# Fitting a nanobody to a bacterial four-helix bundle

The site on this bacterial four-helix bundle protein posed a mixed chemical problem. Aromatic and aliphatic side chains lay beside a polar turn and a row of basic residues, so a binder had to cover greasy surface while leaving polar groups with partners or water.

Target sequence: MAIRRFEDIEGWQLARGLTKRAYAVAMRGAFAKDFGLRDQITRASGSAMHNIAEGFDGGSNAEFVKFLRYSQRSCSEAQSQLYVAFDQGYITQDEFDSLYEQAAKTHAKVGGFIRYLLNTR

Starting nanobody: EVKLVESGGGLVQPGGSLRLSCAASGGTSSIGFIGWYRQTPGKQRDLVADILGNGRTDYGDSVKGRFTISRDNTKNTVYLQMNSLKPEDTAVYYCARLLDYDEDSGRLTPDYWGQGTQVTVSS

Predicted starting complex, target first:
């Protein structure tokens, strides 16, 4: 399996999807007016995506693994923030479930990629 | 349990070459993510090169361009080809299976070390 650019990484593709959807809900209605939470969740979802790219191009194998772990933590952070968005009525139950699952899938895919790179399955 | 066995060390003249091997034994199917380290008396073990399971490599600055790390998954073996050897390369060379990133040390954490093989570069 050849990975020649960060866009080839499935975890990045999933994180990009998470980011797109996070922005879509955060820029809508009352959520868009909560600058604090809006900024937090778009930053956390974006960080899940951008950490993968930064680690891939960062030069060392240690840095790559480090930034893949940071991507996972950003997924978890976004999930925590989704509870706040739901409790404030900014997103529906269906939107919460869908975004939460996307973040979980992203987290799991990045974890699987780390195990692949470390050859631990 | 993974067992790592280094071989290929020895005495060589400056400018010479050696090829070190790190082979896994003891029943596991995969050698894993391997780093080669070297240690001189009184100093910490320094990273020489590492290779991820997918073949991505990294090198210490002092060996870049002279050393090449590679893996042969069919033989469950990782190699360190050392060319243009200098007296400064004299050390005990260890292979280690590397685990995850450790924020406290700022490095990948070795899981298991081989016993080491001596490389001596002397005229």
């Amino acid at each position: 399996m050849a990975i020649r650019r960060f866009e080839d990484i499935e975890g990045w593709q999933l994180a990009r999807g998470l980011t797109k959807r996070a922005y879509a809900v955060a820029m809508r209605g009352a959520f868009a007016k909560d600058f604090g939470l809006r900024d937090q969740i778009t930053r956390a979802s974006g960080s899940a995506m951008h950490n993968i790219a930064e680690g891939f191009d960062g030069g060392s194998n240690a840095e790559f693994v480090k930034f893949l772990r940071y991507s996972q933590r950003s997924c978890s952070e976004a999930q925590s923030q989704l509870y706040v968005a739901f409790d404030q009525g900014y997103i529906t139950q269906d939107e919460f479930d869908s975004l939460y699952e996307q973040a979980a899938k992203t987290h799991a895919k990045v974890g699987g990629f780390i195990r692949y790179l470390l050859n631990t399955r | 349990e993974v067992k790592l066995v280094e071989s290929g060390g020895g005495l060589v003249q400056p400018g010479g070459s050696l090829r070190l091997s790190c082979a896994a034994s003891g029943g596991t199917s995969s050698i894993g993510f391997i780093g080669w380290y070297r240690q001189t008396p009184g100093k910490q073990r320094d990273l020489v090169a590492d290779i991820l399971g997918n073949g991505r490599t990294d090198y210490g600055d002092s060996v870049k361009g002279r050393f090449t790390i590679s893996r042969d998954n069919t033989k469950n073996t990782v190699y360190l080809q050392m060319n243009s050897l200098k007296p400064e390369d004299t050390a005990v060379y260890y292979c280690a299976r590397l685990l995850d990133y450790d924020e406290d040390s700022g490095r990948l954490t070795p899981d298991y070390w081989g016993q080491g093989t001596q490389v001596t570069v002397s005229s």

All structures and binding outcomes here were computed predictions, not measurements. Numbering runs sequentially along each chain rather than by an antibody scheme. In each round, a script edited the baseline, the best nanobody so far.

## 1. S30→R/G32→A/R56→S/T57→S

In the nanobody's CDR2, R56 hydrogen-bonded to target N61 and the target F56 backbone, and lay against target F64. S30 bonded to target N119, while G32 and T57 only grazed the site. Predicted binding after these edits was far worse than the baseline's. No reliable pose emerged, perhaps partly because serine could not span arginine's contacts.

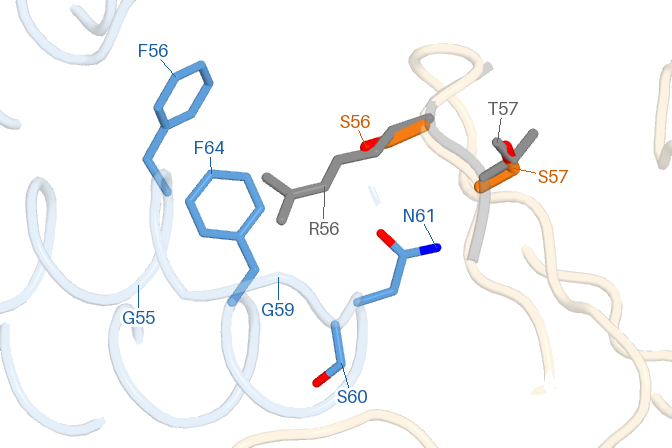
R56→S/T57→S overlaid on the baseline pose near target F56, N61 and F64, with old side chains gray, new ones orange and target residues blue. In every panel, a dashed line is a polar contact in that particular model; the description keeps to bonds found in a majority of the models.

## 2. G32→D/D50→T/R56→G

D50 and R56 both hydrogen-bonded to target N61, and G32 brushed target L118 and N119. With these edits, predicted affinity fell sharply. The complex was unresolved, but changing two partners of that asparagine was plausibly costly.

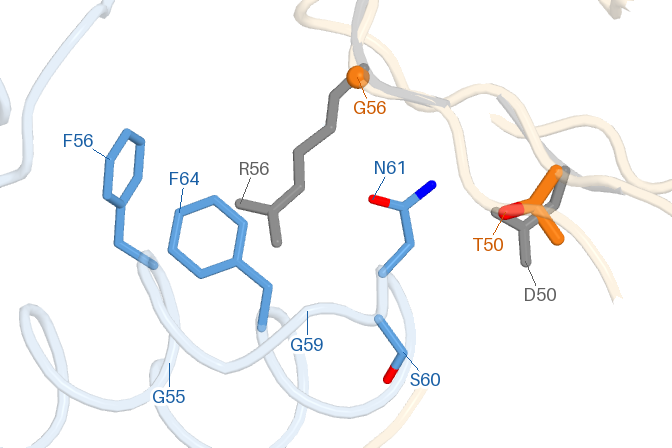
R56→G/D50→T overlaid near target F56, N61 and F64.

## 3. G53→I/R56→Y/E103→Q/L108→I

G53 shared a backbone hydrogen bond with target L117, and R56 held target N61. In CDR3, E103 paired with target R73, and L108 covered target A62 and V65. Introduced together, the edits severely impaired modeled binding. Without a trustworthy pose, crowding at position 53 could not be separated from the other changes.

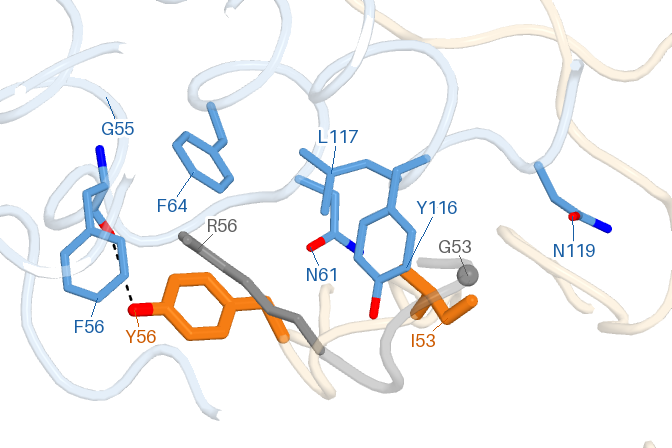
R56→Y/G53→I near target F56, F64 and L117.

## 4. S30→T/R56→N/D58→G/Y101→I

The original side chains met target N119, N61, S60 and K66, respectively. This combination was predicted to worsen binding greatly. Its placement was uncertain, though three smaller side chains probably covered less surface.

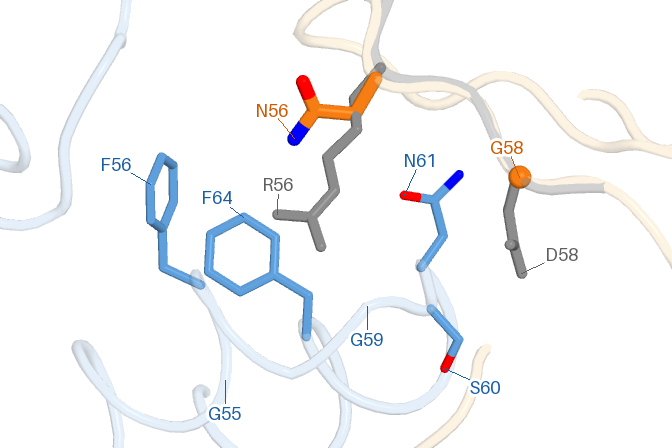
R56→N/D58→G overlaid near target S60, N61 and F64.

## 5. F33→W/R56→N/D58→A

F33 rested on target N61 and L118, sharing a backbone hydrogen bond with the latter, while R56 and D58 lined target N61 and S60. Computed binding was far poorer than the baseline's. No convincing complex formed; added bulk at 33 or lost reach at 56 might have contributed.

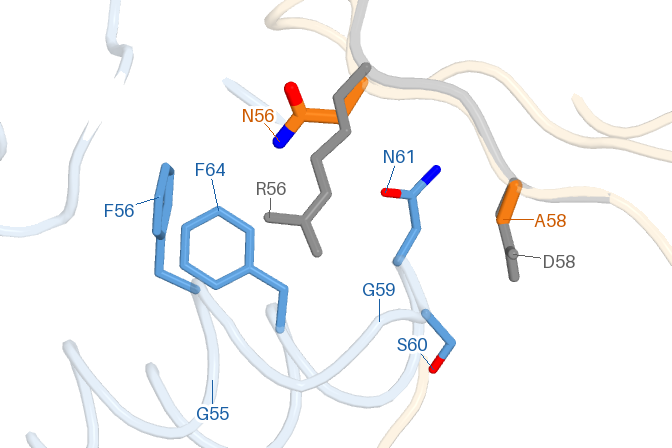
R56→N/D58→A overlaid near target F56, S60 and N61.

## 6. S30→G/G32→Y/F33→S/S105→D

The three CDR1 residues faced target L118 and N119, whereas S105 had no steady partner. Expected affinity dropped steeply as a result. The geometry remained unsettled, but tyrosine may not have fitted where glycine had.

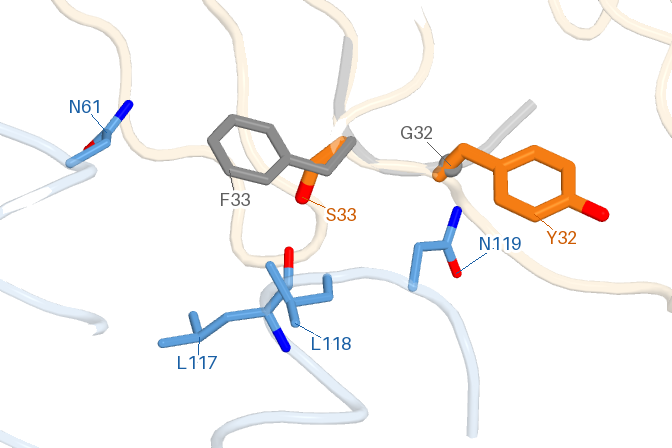
F33→S/G32→Y overlaid near target L118 and N119.

## 7. F33→V/R56→W/G106→D/L108→F

F33 touched target N61 and L118, R56 engaged target F56, N61 and F64, and L108 covered target A62 and V65. G106 had no lasting contact. Together, the edits improved predicted binding, and all four entered the baseline.

W56 gave up arginine's side-chain hydrogen bonds, kept its backbone bond to target N61, and nestled against target I3, F56, F64 and L117. That hydrophobic cluster plausibly suited a broad indole ring. V33 retained only its packing against target L118, while F108 extended to target N61 and L118, perhaps using room that valine had freed. D106 formed a salt bridge with target K66, and D58 gained a bond to the target N61 backbone. No single edit could be credited.

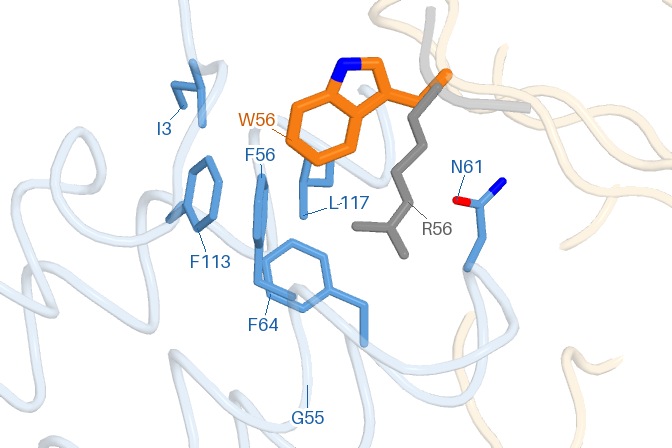
R56→W among target I3, F56, F64 and L117.

## 8. G53→S/N54→D/W56→R/F108→L

G53 and N54 met target L117 and Y116, while W56 and F108 covered the patches around target F64 and V65. This set was predicted to weaken binding markedly. It gave no dependable pose, and removing both rings probably sacrificed hydrophobic burial.

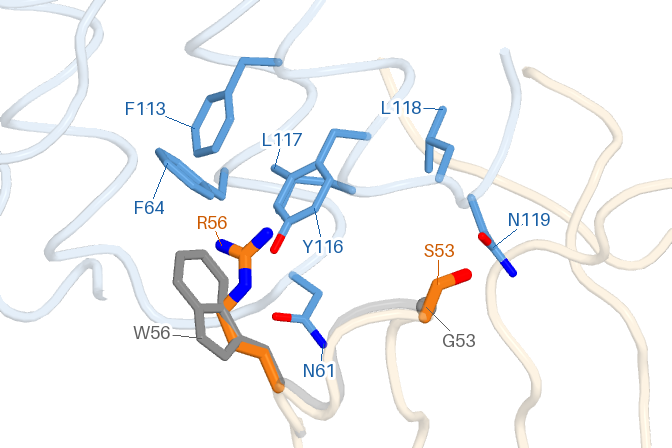
W56→R/G53→S overlaid near target F64, Y116 and L117.

## 9. G32→R/Y101→F/D106→A

G32 skimmed target N119, Y101 lay along target A62, V65 and K66, and D106 paired with that lysine. Modeled binding afterward was much worse than the baseline's. The new contacts were uncertain, but deleting an acid and adding arginine may have been unfavorable against a basic site.

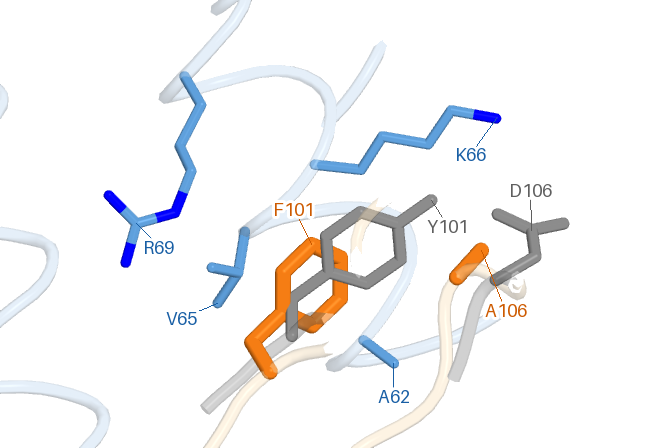
Y101→F/D106→A near target A62, V65 and K66.

## 10. T57→Q/P110→A/D111→A

T57 scarcely reached target N61, and neither P110 nor D111 had a persistent contact. As a result of these edits, predicted affinity increased, and all three were carried forward.

Q57 remained marginal and the alanines made no steady contact, but E103 gained a hydrogen bond to target Y70. The edited residues' own contacts did not explain the gain; altered CDR3 conformation was one possibility.

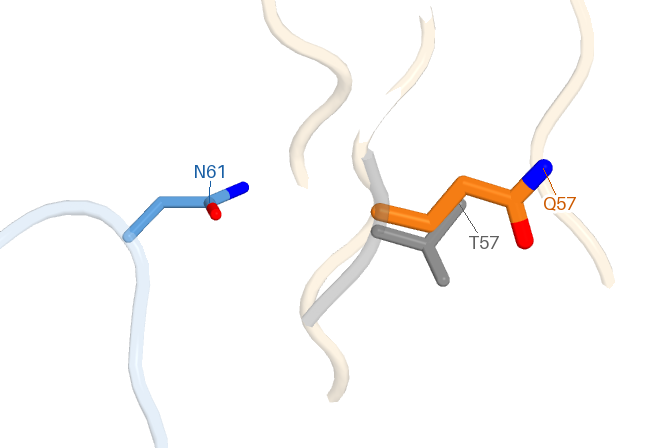
T57→Q beside target N61.

## 11. E103→D/D106→Q/R107→Y

E103 engaged target Y70 and R73, D106 paired with target K66, and R107 had no regular partner. Once introduced, the edits greatly impaired computed binding.

The nanobody shifted. D103 paired with target R115, the Q106 backbone bonded to target R69, and V33 and W56 lost target L118 and F64, respectively. Shortening one acid and neutralizing another may have upset the loop's register along the basic helix.

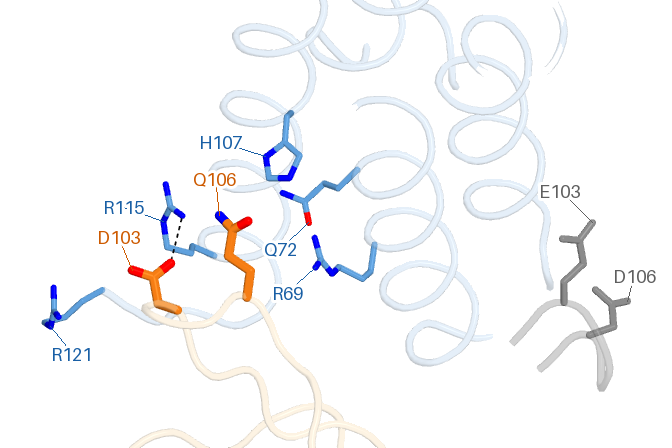
E103→D/D106→Q near target R69 and R115, with the earlier binder overlaid on the variant's pose.

## 12. D50→E/L52→T/Y101→F/F108→M

D50 bonded to target N61, L52 touched target N61 and L117, and both aromatics covered target A62 and V65. These edits were expected to worsen binding substantially. No pose was secure, suggesting that even chemically modest swaps could disturb the fit when combined.

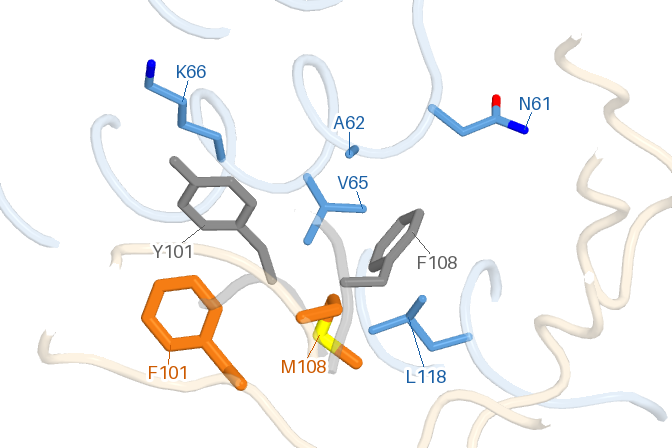
Y101→F/F108→M overlaid near target A62, V65 and L118.

## 13. I34→L/L52→W/W56→R

L52 and W56 shared target L117, while I34 made no stable contact. Predicted binding fell far below the baseline's. The nanobody could not be placed reliably; tryptophan at 52 apparently did not compensate for its loss at 56.

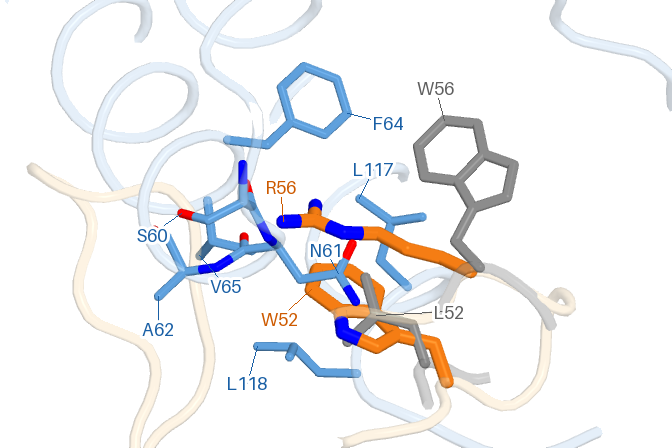
W56→R/L52→W overlaid near target N61, F64 and L117.

## 14. N54→D/D58→E/Y101→H

N54 leaned on target Y116 and L117, D58 on target S60 and N61, and Y101 on the helix around target V65. Computed affinity declined heavily with these edits. No clear arrangement emerged, although placing a charge beside hydrophobic residues at 54 could have carried a desolvation cost.

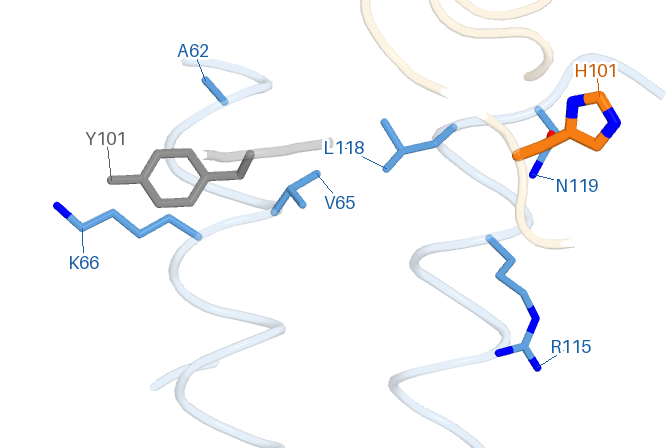
Y101→H overlaid near target A62, V65 and K66.

## 15. L52→Y/L99→V/R107→S

L52 sat against target N61 and L117, L99 grazed target L118, and R107 lacked a steady contact. In this binder, the edits strongly impaired predicted binding. The pose was doubtful, but position 52, the only substantial contact edited, was the likeliest cause.

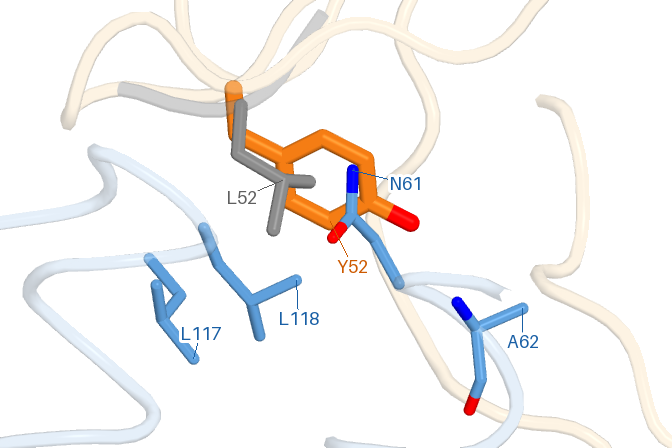
L52→Y near target N61 and L117.

## 16. S30→T/L99→F/Y101→F/F108→L

S30 now bonded to target T120, L99 brushed target L118, and Y101 and F108 shared target A62 and V65. This combination was modeled as binding far more weakly. It yielded no credible geometry. As in rounds 9 and 12, removal of the Y101 hydroxyl accompanied a large loss, but that edit was never isolated.

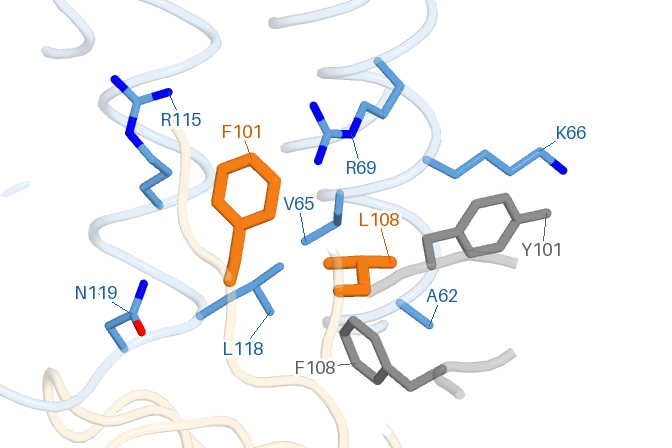
Y101→F/F108→L overlaid near target V65, K66 and L118.

## 17. V33→W/L52→F/G53→E/F108→Y

V33 touched target L118 and N119, L52 and G53 held target L117, and F108 spanned target N61, A62, V65 and L118. Predicted binding was far worse than the baseline's.

W33 and F52 both spread onto target V65 and L118, and E53 kept the backbone bond. However, Y108 retained only target A62, and D106 lost its salt bridge to target K66. The larger rings may have displaced CDR3 from its surface.

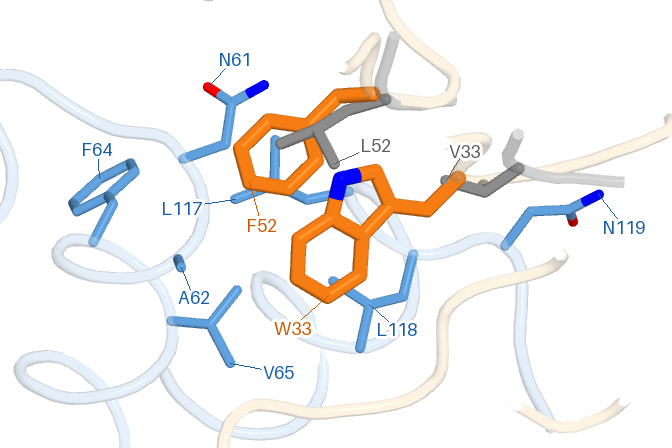
L52→F/V33→W near target N61, V65 and L118.

## What the predictions favored

The best design combined the edits of rounds 7 and 10. It was predicted to bind far better than the start, with moderate confidence in its modeled interface.

Final nanobody: EVKLVESGGGLVQPGGSLRLSCAASGGTSSIGVIGWYRQTPGKQRDLVADILGNGWQDYGDSVKGRFTISRDNTKNTVYLQMNSLKPEDTAVYYCARLLDYDEDSDRFTAAYWGQGTQVTVSS

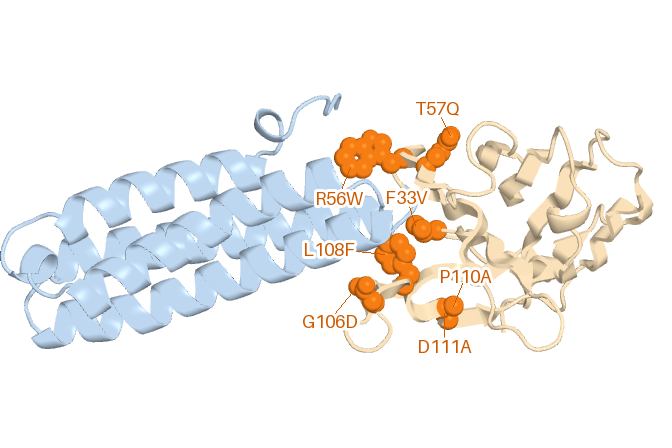
The final complex, with the target pale blue, the binder pale orange and side chains differing from the start as orange spheres.

Because edits came in groups, preferences at single positions remained inferences. The predictions favored tryptophan at binder position 56 against target I3, F56, F64 and L117, and phenylalanine at 108 over target V65 and L118, accompanied by aliphatic V33 and L52 and by tyrosine at 101. Around that core, they favored D50 and D58 as hydrogen-bond partners for target N61, neutral N54 against target Y116, and a backbone bond from G53 to target L117. Acids at 100, 103 and 106 complemented target R69, R73 and K66, respectively.

They disfavored combinations that replaced the binder's G32, G53 or Y101, put rings at 52 or tryptophan at 33, or shortened or neutralized the acids facing the basic helix.